# Designing a minibinder against a MarR family regulator

The surface our binder covers is mostly helical: two stretches of the target's chain, with a short loop alongside, offering hydrophobic side chains bordered by charged ones. The target is a MarR family transcriptional regulator from Actinomycetes, and the binder is a helical protein of 76 residues.

Target sequence: MQPHWLDEQEQLAWRSYLAASRAIEEAIQGQLQRDADIPHIYYEILVRLSEAPDRMLRMSDLAERSLSSRSRLSHAVSRLEERGWITRRASPDDGRGMLASLTEQGMAAVVKIAPGHVNAVREQIFDRLTPEQVKQLQEIGEAIVGGPVNF

Starting binder: MKRPITEDQLALLRFAQQMLRRYERRDPDNVEELRRRAERLLALASSNDGDGFREALREFWRFAQRNFPKFFRFLL

Modelled complex:
């Protein structure tokens, strides 16, 4: 049974997407390594907590939003806790679930890292695109995901 | 004795002021209470009241998150 092979344009688009995705991740990880000595996923956890009510989320909610396994997430939170940027405590609701909270130090860390992170994203992506290409990027992402993307 | 303002708290105050200035340009009519709360943060910092500042900062961000949901959007 023959597959439905990509045509020339689809092949170019696919290869371009893969190359761009790699270049972006390398630039972002490089910036976070220089500025904070953390992986990108650790920074994502801090940002999600900063946006949560009372800067607190259940570990299950964090896992659901991040696509990471619960064990990988728990390891990352433990490392962030060692830095004093997150604390954990038992959930009041069931005693077995865990809540992660962003500390004052963790929030200050996000605030200090964010300007360099924004600059890296601008240099790598948005300063290279026209306004039309920025709109198209959003539309393409939403088409692939199957709906609007929420943060 | 009151605990003094920390470096982290000063960084958070500067960030709050920066975000307020940006938000005022986008929503000038609806940020009056947020400005008042930022002024209280500045007053507490000027008096070196770290305990009062910590509490006021928590209330500032809680108010901002609930009433201005886009106020605090960092880039992932």
């Amino acid at each position: 049974m023959q597959p439905h092979w990509l045509d020339e344009q689809e092949q170019l688009a696919w290869r371009s997407y893969l190359a761009a995705s790699r270049a972006i991740e390398e630039a972002i990880q490089g910036q976070l390594q220089r500025d904070a000595d953390i992986p990108h996923i650790y920074y994502e956890i801090l940002v999600r907590l900063s946006e949560a009510p009372d800067r607190m989320l259940r570990m299950s909610d964090l896992a659901e939003r991040s696509l990471s396994s619960r064990s990988r997430l728990s390891h990352a939170v433990s490392r962030l806790e060692e830095r004093g940027w997150i604390t954990r405590r038992a959930s009041p609701d069931d005693g077995r679930g865990m809540l992660a909270s962003l500390t004052e130090q963790g929030m200050a860390a996000v605030v200090k890292i964010a300007p360099g992170h924004v600059n890296a994203v601008r240099e790598q992506i948005f300063d290279r695109l026209t306004p039309e290409q920025v709109k198209q990027l959003q539309e393409i992402g939403e088409a692939i995901v199957g709906g609007p993307v929420n943060f | 004795m009151k605990r003094p303002i920390t470096e982290d708290q000063l960084a958070l105050l500067r960030f709050a002021q920066q975000m307020l200035r940006r938000y005022e340009r986008r929503d000038p009519d609806n940020v009056e209470e947020l400005r008042r709360r930022a002024e209280r943060l500045l007053a507490l910092a000027s008096s070196n009241d770290g305990d009062g500042f910590r509490e006021a900062l928590r209330e500032f961000w809680r108010f901002a998150q609930r009433n201005f949901p886009k106020f605090f959007r960092f880039l992932l």

Each design mutates the template, meaning the best binder so far, and is compared with it. Every structure here is a computer model, and every verdict on binding is a prediction drawn from the modeled interface, not a measurement.

## Helix 1 and the ends of the chain

Problem: What does Q9M, in the binder's first helix, do to the complex?

Solution: The mutation is predicted to destabilize it greatly. Q9 lies against the target's E104 and hydrogen-bonds to it, while the methionine design yields no reliable binding geometry. Methionine has no hydrogen to donate to a carboxylate, which may explain the loss.

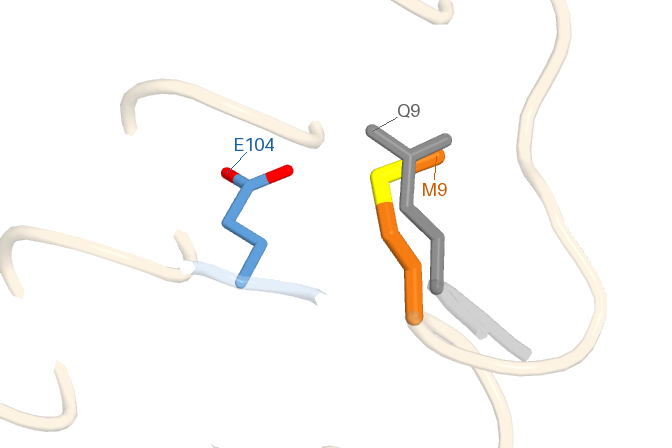
Q9M beside the target's E104, with the old side chain in gray, the new one in orange and target residues in blue. Each close-up shows one of several predicted models, with close polar atoms joined by dashes; only those that persist from model to model count as bonds in the text.

Problem: How does Q9R fare at the same position?

Solution: Again the prediction is a much less stable complex, and the binder cannot be placed with confidence. Arginine could in principle pair with the target's E104, so an opposite charge is evidently not enough. Both substitutions suggest that the site suits glutamine's particular reach and neutral amide. The starting binder remains the template.

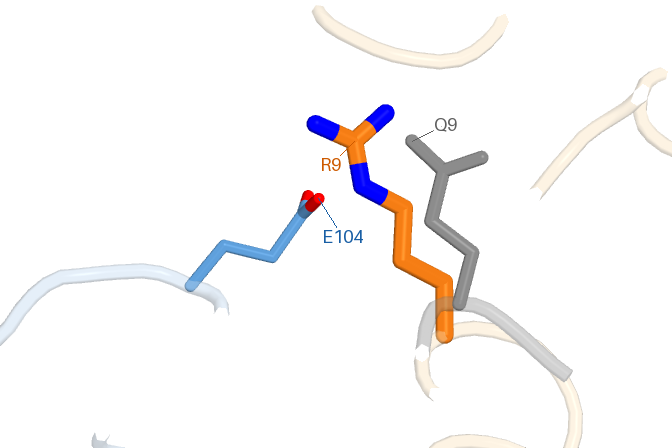
Q9R, laid onto the earlier design's pose, with the target's E104.

Problem: What happens with T6Y near the N-terminus, R54K in helix 3 and L76S at the C-terminus?

Solution: Together they are predicted to destabilize the complex severely, leaving no dependable model of it. In the template, T6 grazes the target's E104 and R54 forms a salt bridge with it. L76 rests against the target's E44, V47 and R48, its backbone hydrogen-bonding to H40 and H117. Serine would give up much of that packing, but no single mutation can be blamed.

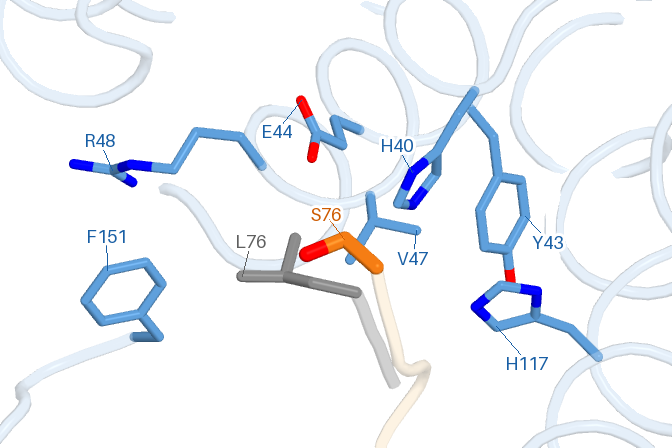
L76S with target residues H40, Y43, E44, V47, R48, H117 and F151.

Problem: What is the effect of A11I, in helix 1?

Solution: This one is predicted to stabilize the complex. Alanine only brushes the target's V111 and K112, whereas isoleucine settles against both and against A108. The larger hydrophobic side chain probably fills space left open between the helices. Nearby, the binder's F15 gains contact with the target's M107, while its L12 loses V111. This design becomes the template.

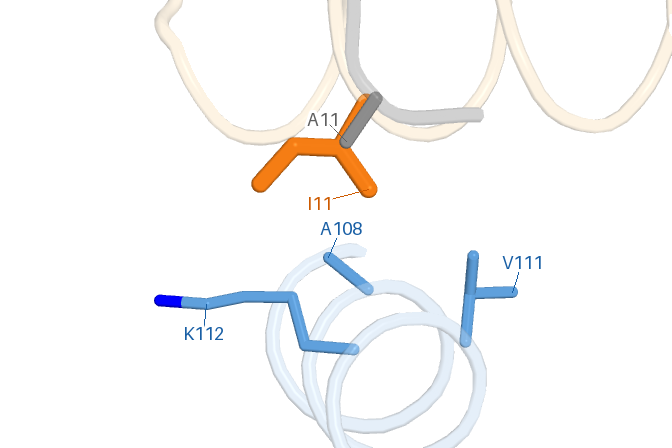
A11I with target residues A108, V111 and K112.

## Helices 3 and 4 around the target's M107

Problem: How does the binder respond to W61L in helix 3, with F74K and L75F in helix 4?

Solution: A more stable complex is predicted. L61 keeps tryptophan's contact with the target's R55 and adds M107. F74, which in this template lies against the target's F151, becomes a lysine that only skims V118. L75 touches the target's V110 and A114; F75 extends that to V47, S50, M107 and V111, keeping the backbone hydrogen bond to Y43.

F74 occupies that same pocket in the starting model, so the pocket seems to suit an aromatic ring. The gain still belongs to the three mutations together, and all enter the template.

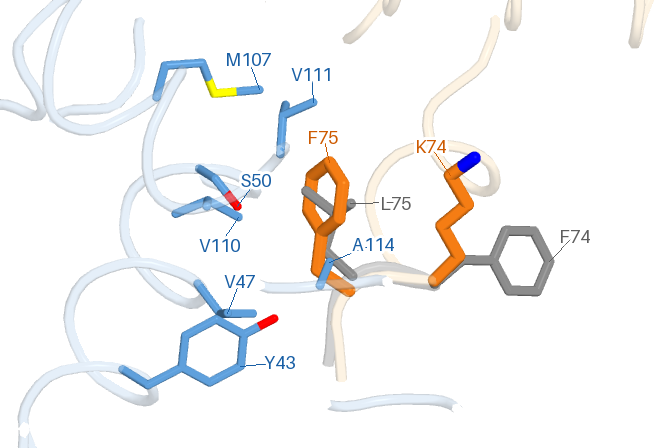
L75F and F74K with target residues Y43, V47, S50, M107, V110, V111 and A114.

Problem: What follows from F72K, also in helix 4?

Solution: Lysine here is predicted to destabilize the complex considerably. F72 sits against the target's M107, but K72 lies against E51 instead. The binder's L61 also loses M107, and its L57 loses E104. The nonpolar ring likely holds together a hydrophobic cluster that a charged side chain cannot. The template stays as it is.

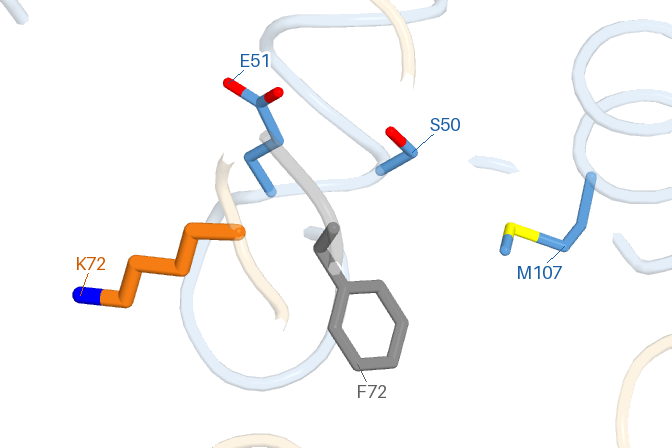
F72K with target residues S50, E51 and M107.

## The target helix carrying E104 and A108

Problem: What does D8A change in the binder's first helix?

Solution: It is predicted to destabilize the complex sharply. D8 nestles against the target's Q105 and A108, and with alanine no trustworthy arrangement emerges. Alanine may be too small to cover that spot, although these modest contacts do not account for so large an effect.

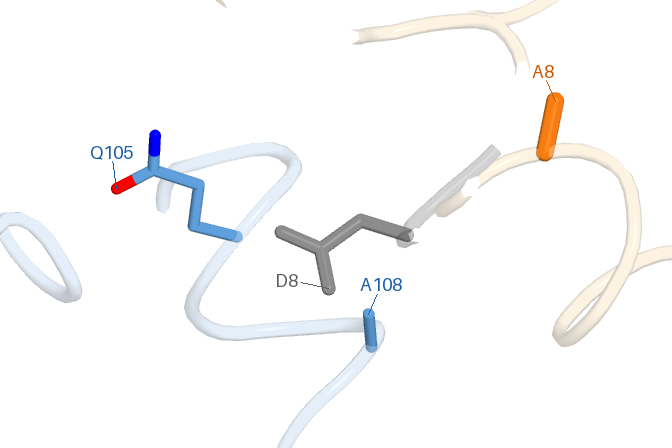
D8A, laid onto the earlier design's pose, with target residues Q105 and A108.

Problem: And L12F, one turn along that helix?

Solution: The predicted result is a far less stable complex. Phenylalanine touches the target's M107 and A108 just as leucine does, but its neighbors suffer. The binder's D8 loses Q105 and A108, and its Q9 loses the hydrogen bond to E104. Despite some new contacts elsewhere, the ring appears too bulky for helix 1 to seat properly. Leucine stays.

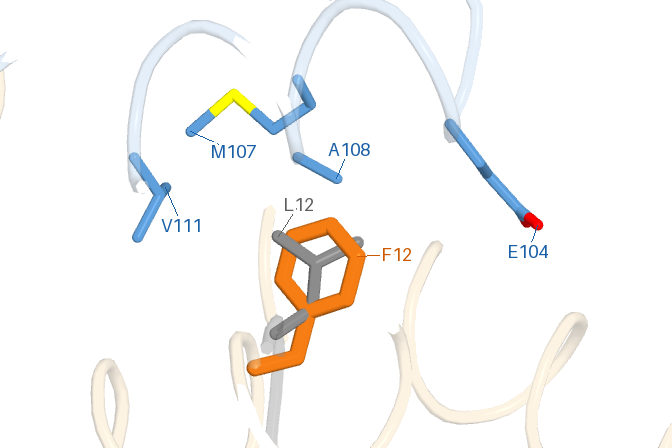
L12F with target residues E104, M107, A108 and V111.

Problem: Where does R54S, in helix 3, take the design?

Solution: The mutation is predicted to stabilize the complex. R54 forms a salt bridge with the target's E104 in the starting model, but hardly reaches it in this template. Serine hydrogen-bonds to E104, and the binder's L76 gains contact with the target's H117. A short donor probably fits this spacing better than a long, flexible one. S54 joins the template.

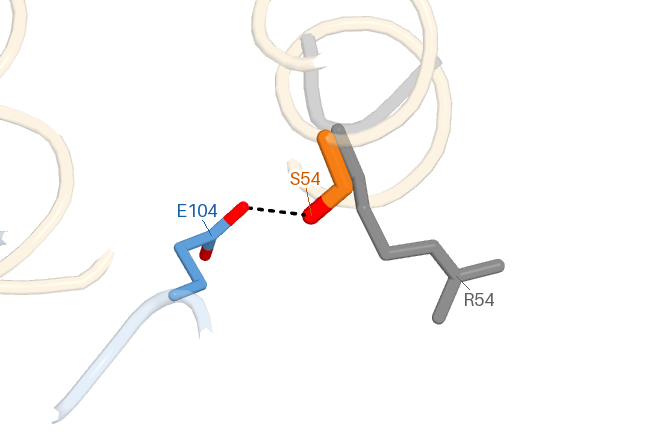
R54S with the target's E104.

## Helix 2 and the rim of the interface

Problem: What comes of L42E, in the binder's second helix?

Solution: Predicted stability is essentially unchanged. Neither leucine nor glutamate makes lasting contact with the target, which probably explains why such different chemistry matters so little. The binder's D8 loses its contact with the target's Q105 at no evident cost. The template keeps L42.

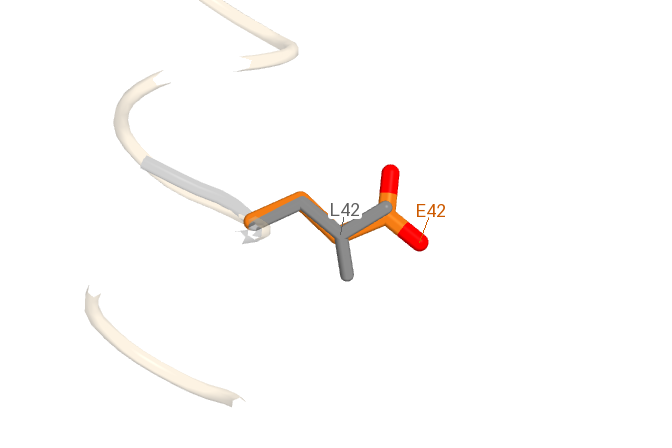
L42E, with no target residue close enough to be drawn.

Problem: How does D8A behave now that the template carries S54?

Solution: Once more it is predicted to destabilize the complex heavily. D8 still meets the target's Q105 and A108 in the template, and the alanine design again has no credible docked arrangement. The serine does not make up for losing the aspartate.

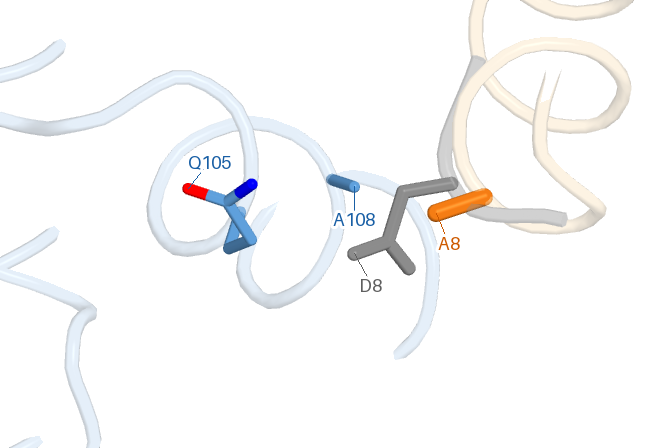
D8A, laid onto the earlier design's pose, with the target's Q105 and A108.

Problem: What if D8A is combined with Q65H in helix 3 and F72K in helix 4?

Solution: The combination is predicted to destabilize the complex. A8 holds on to the target's Q105 but not A108. H65 preserves glutamine's hydrogen bond to the backbone of the target's E51 and adds contact with P53. K72 finds no regular partner, and L61 also loses the target's M107. The penalty is milder than for D8A alone, which the contacts do not clearly explain. None of these mutations is kept.

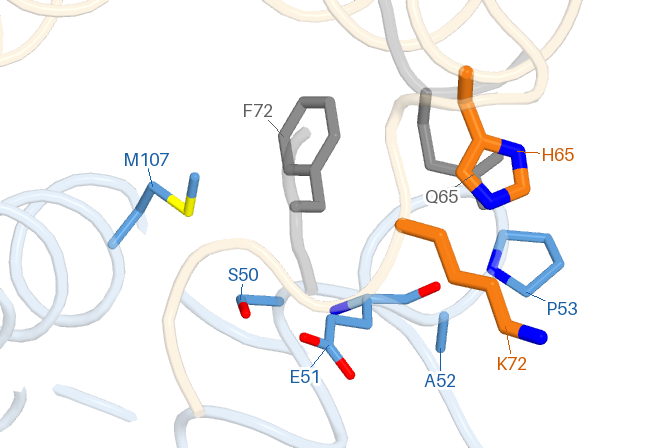
Q65H and F72K with target residues S50, E51, A52, P53 and M107.

Problem: What does F72Y do in helix 4?

Solution: A large destabilization is predicted. F72 rests on the target's M107, whereas the tyrosine design cannot be positioned reliably. Tyrosine adds only a hydroxyl, so being aromatic is not sufficient. Taken with F72K, this suggests that the site has no room for a polar tip.

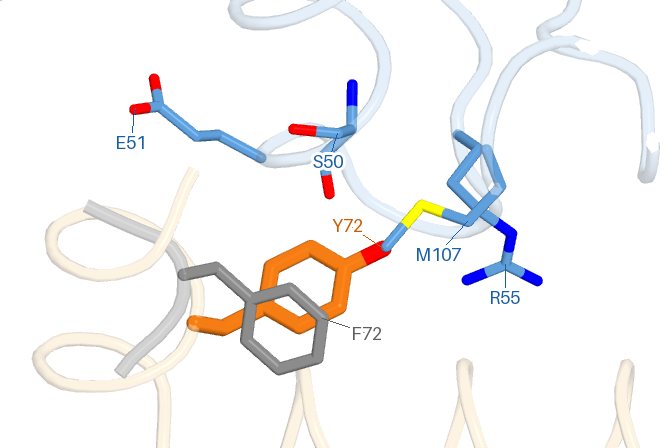
F72Y, laid onto the earlier design's pose, with target residues S50, E51, R55 and M107.

Problem: How about S47A, in the binder's helix 2?

Solution: The complex is predicted to be about as stable as before. Serine and alanine both stay clear of the target, so removing the hydroxyl costs no interface contact. The template is unchanged.

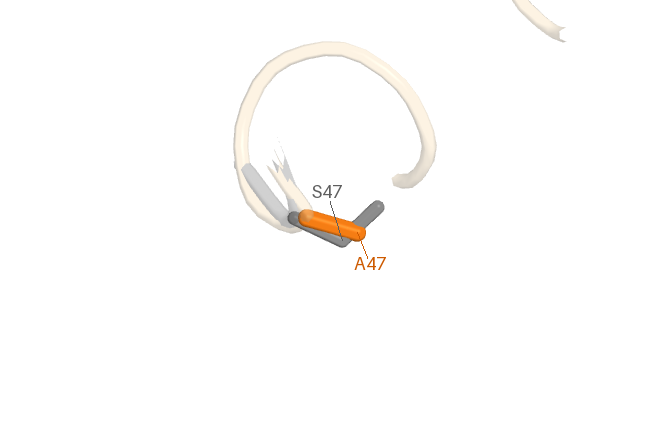
S47A, with no target residue near enough to be drawn.

## The target's loop at P53 and the helix beside it

Problem: What is the result of Q65H and N67H in helix 3, with R73P in helix 4?

Solution: These mutations are predicted to destabilize the complex. H65 again bonds to the backbone of the target's E51 and touches P53, while position 67 stays off the interface. R73 hydrogen-bonds to the backbone of the target's F151, but P73 merely grazes E51. The binder's L61 and F72 lose the target's M107, and its L76 loses H117. Proline may distort helix 4, though this design does not isolate it. The template stands.

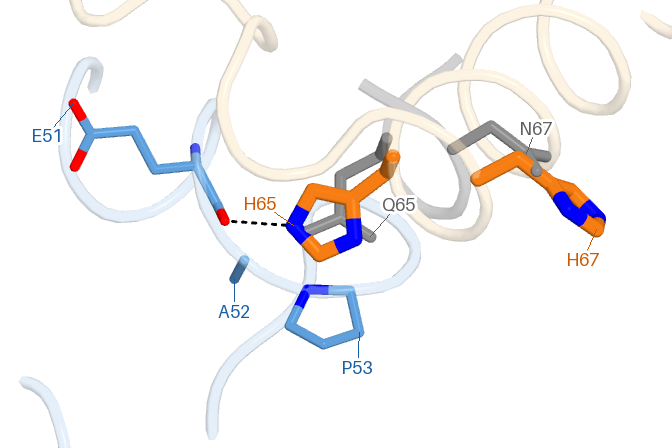
Q65H and N67H with target residues E51, A52 and P53.

Problem: What do D8A and F15Y in helix 1 do alongside Q65H?

Solution: The trio is predicted to destabilize the complex markedly, and the binder sits differently on the target. A8 leaves the target's Q105 and A108 for a glancing contact with A114. Y15 meets M107 and V111 as phenylalanine does, but H65 loses the bond to E51. The binder's I11 loses V111, and its L61 loses R55 and M107. Since D8A is damaging alone, the part played by the other two is uncertain. The design is set aside.

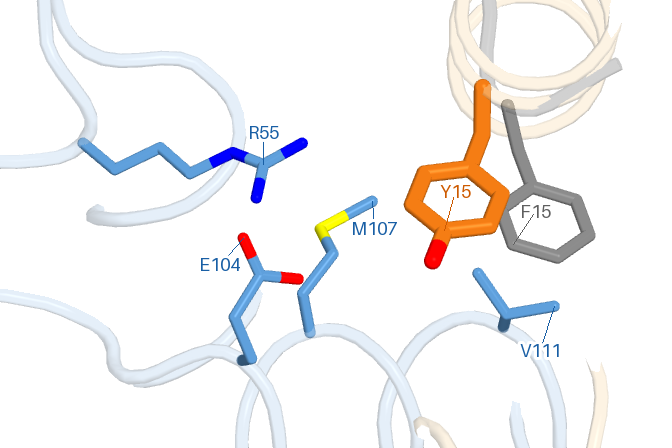
F15Y, with the old binder laid onto the new pose and target residues R55, E104, M107 and V111.

## What this target wants from a binder

The best design carries A11I, R54S, W61L, F74K and L75F. It is predicted to form a far more stable complex than the starting binder, with a confidently modeled interface.

Best binder: MKRPITEDQLILLRFAQQMLRRYERRDPDNVEELRRRAERLLALASSNDGDGFSEALREFLRFAQRNFPKFFRKFL

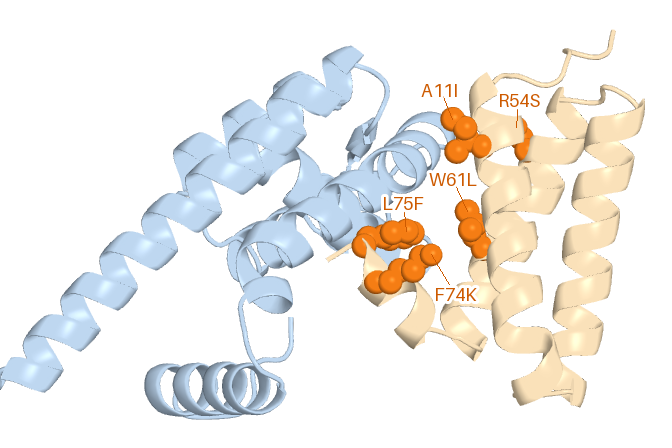
The whole final complex, with the target in pale blue, the binder in pale orange and side chains that differ from the start as orange spheres.

The predictions favor a hydrophobic center on the target's M107 and V111. The binder's I11, L12 and F15 cover it from helix 1, while L61 and F72 close around M107. F75 fills the pocket between the target's V47 and A114, and L76 lies along H117, V118 and V121. Positions 61, 74 and 75 are supported only as a group.

Around that center, the models favor well-placed polar groups: neutral donors at binder positions 9 and 54 for the target's E104, and aspartate at 8 against Q105 and A108. The binder's R62 forms a salt bridge with the target's D54, and its Q65 and R73 bond to the target's backbone, though none of these is tested alone.

The predictions argue against methionine or arginine at binder position 9, alanine at 8, phenylalanine at 12 and a polar or charged tip at 72. Positions 42 and 47 lie off the interface and tolerate the changes tried, without any predicted gain.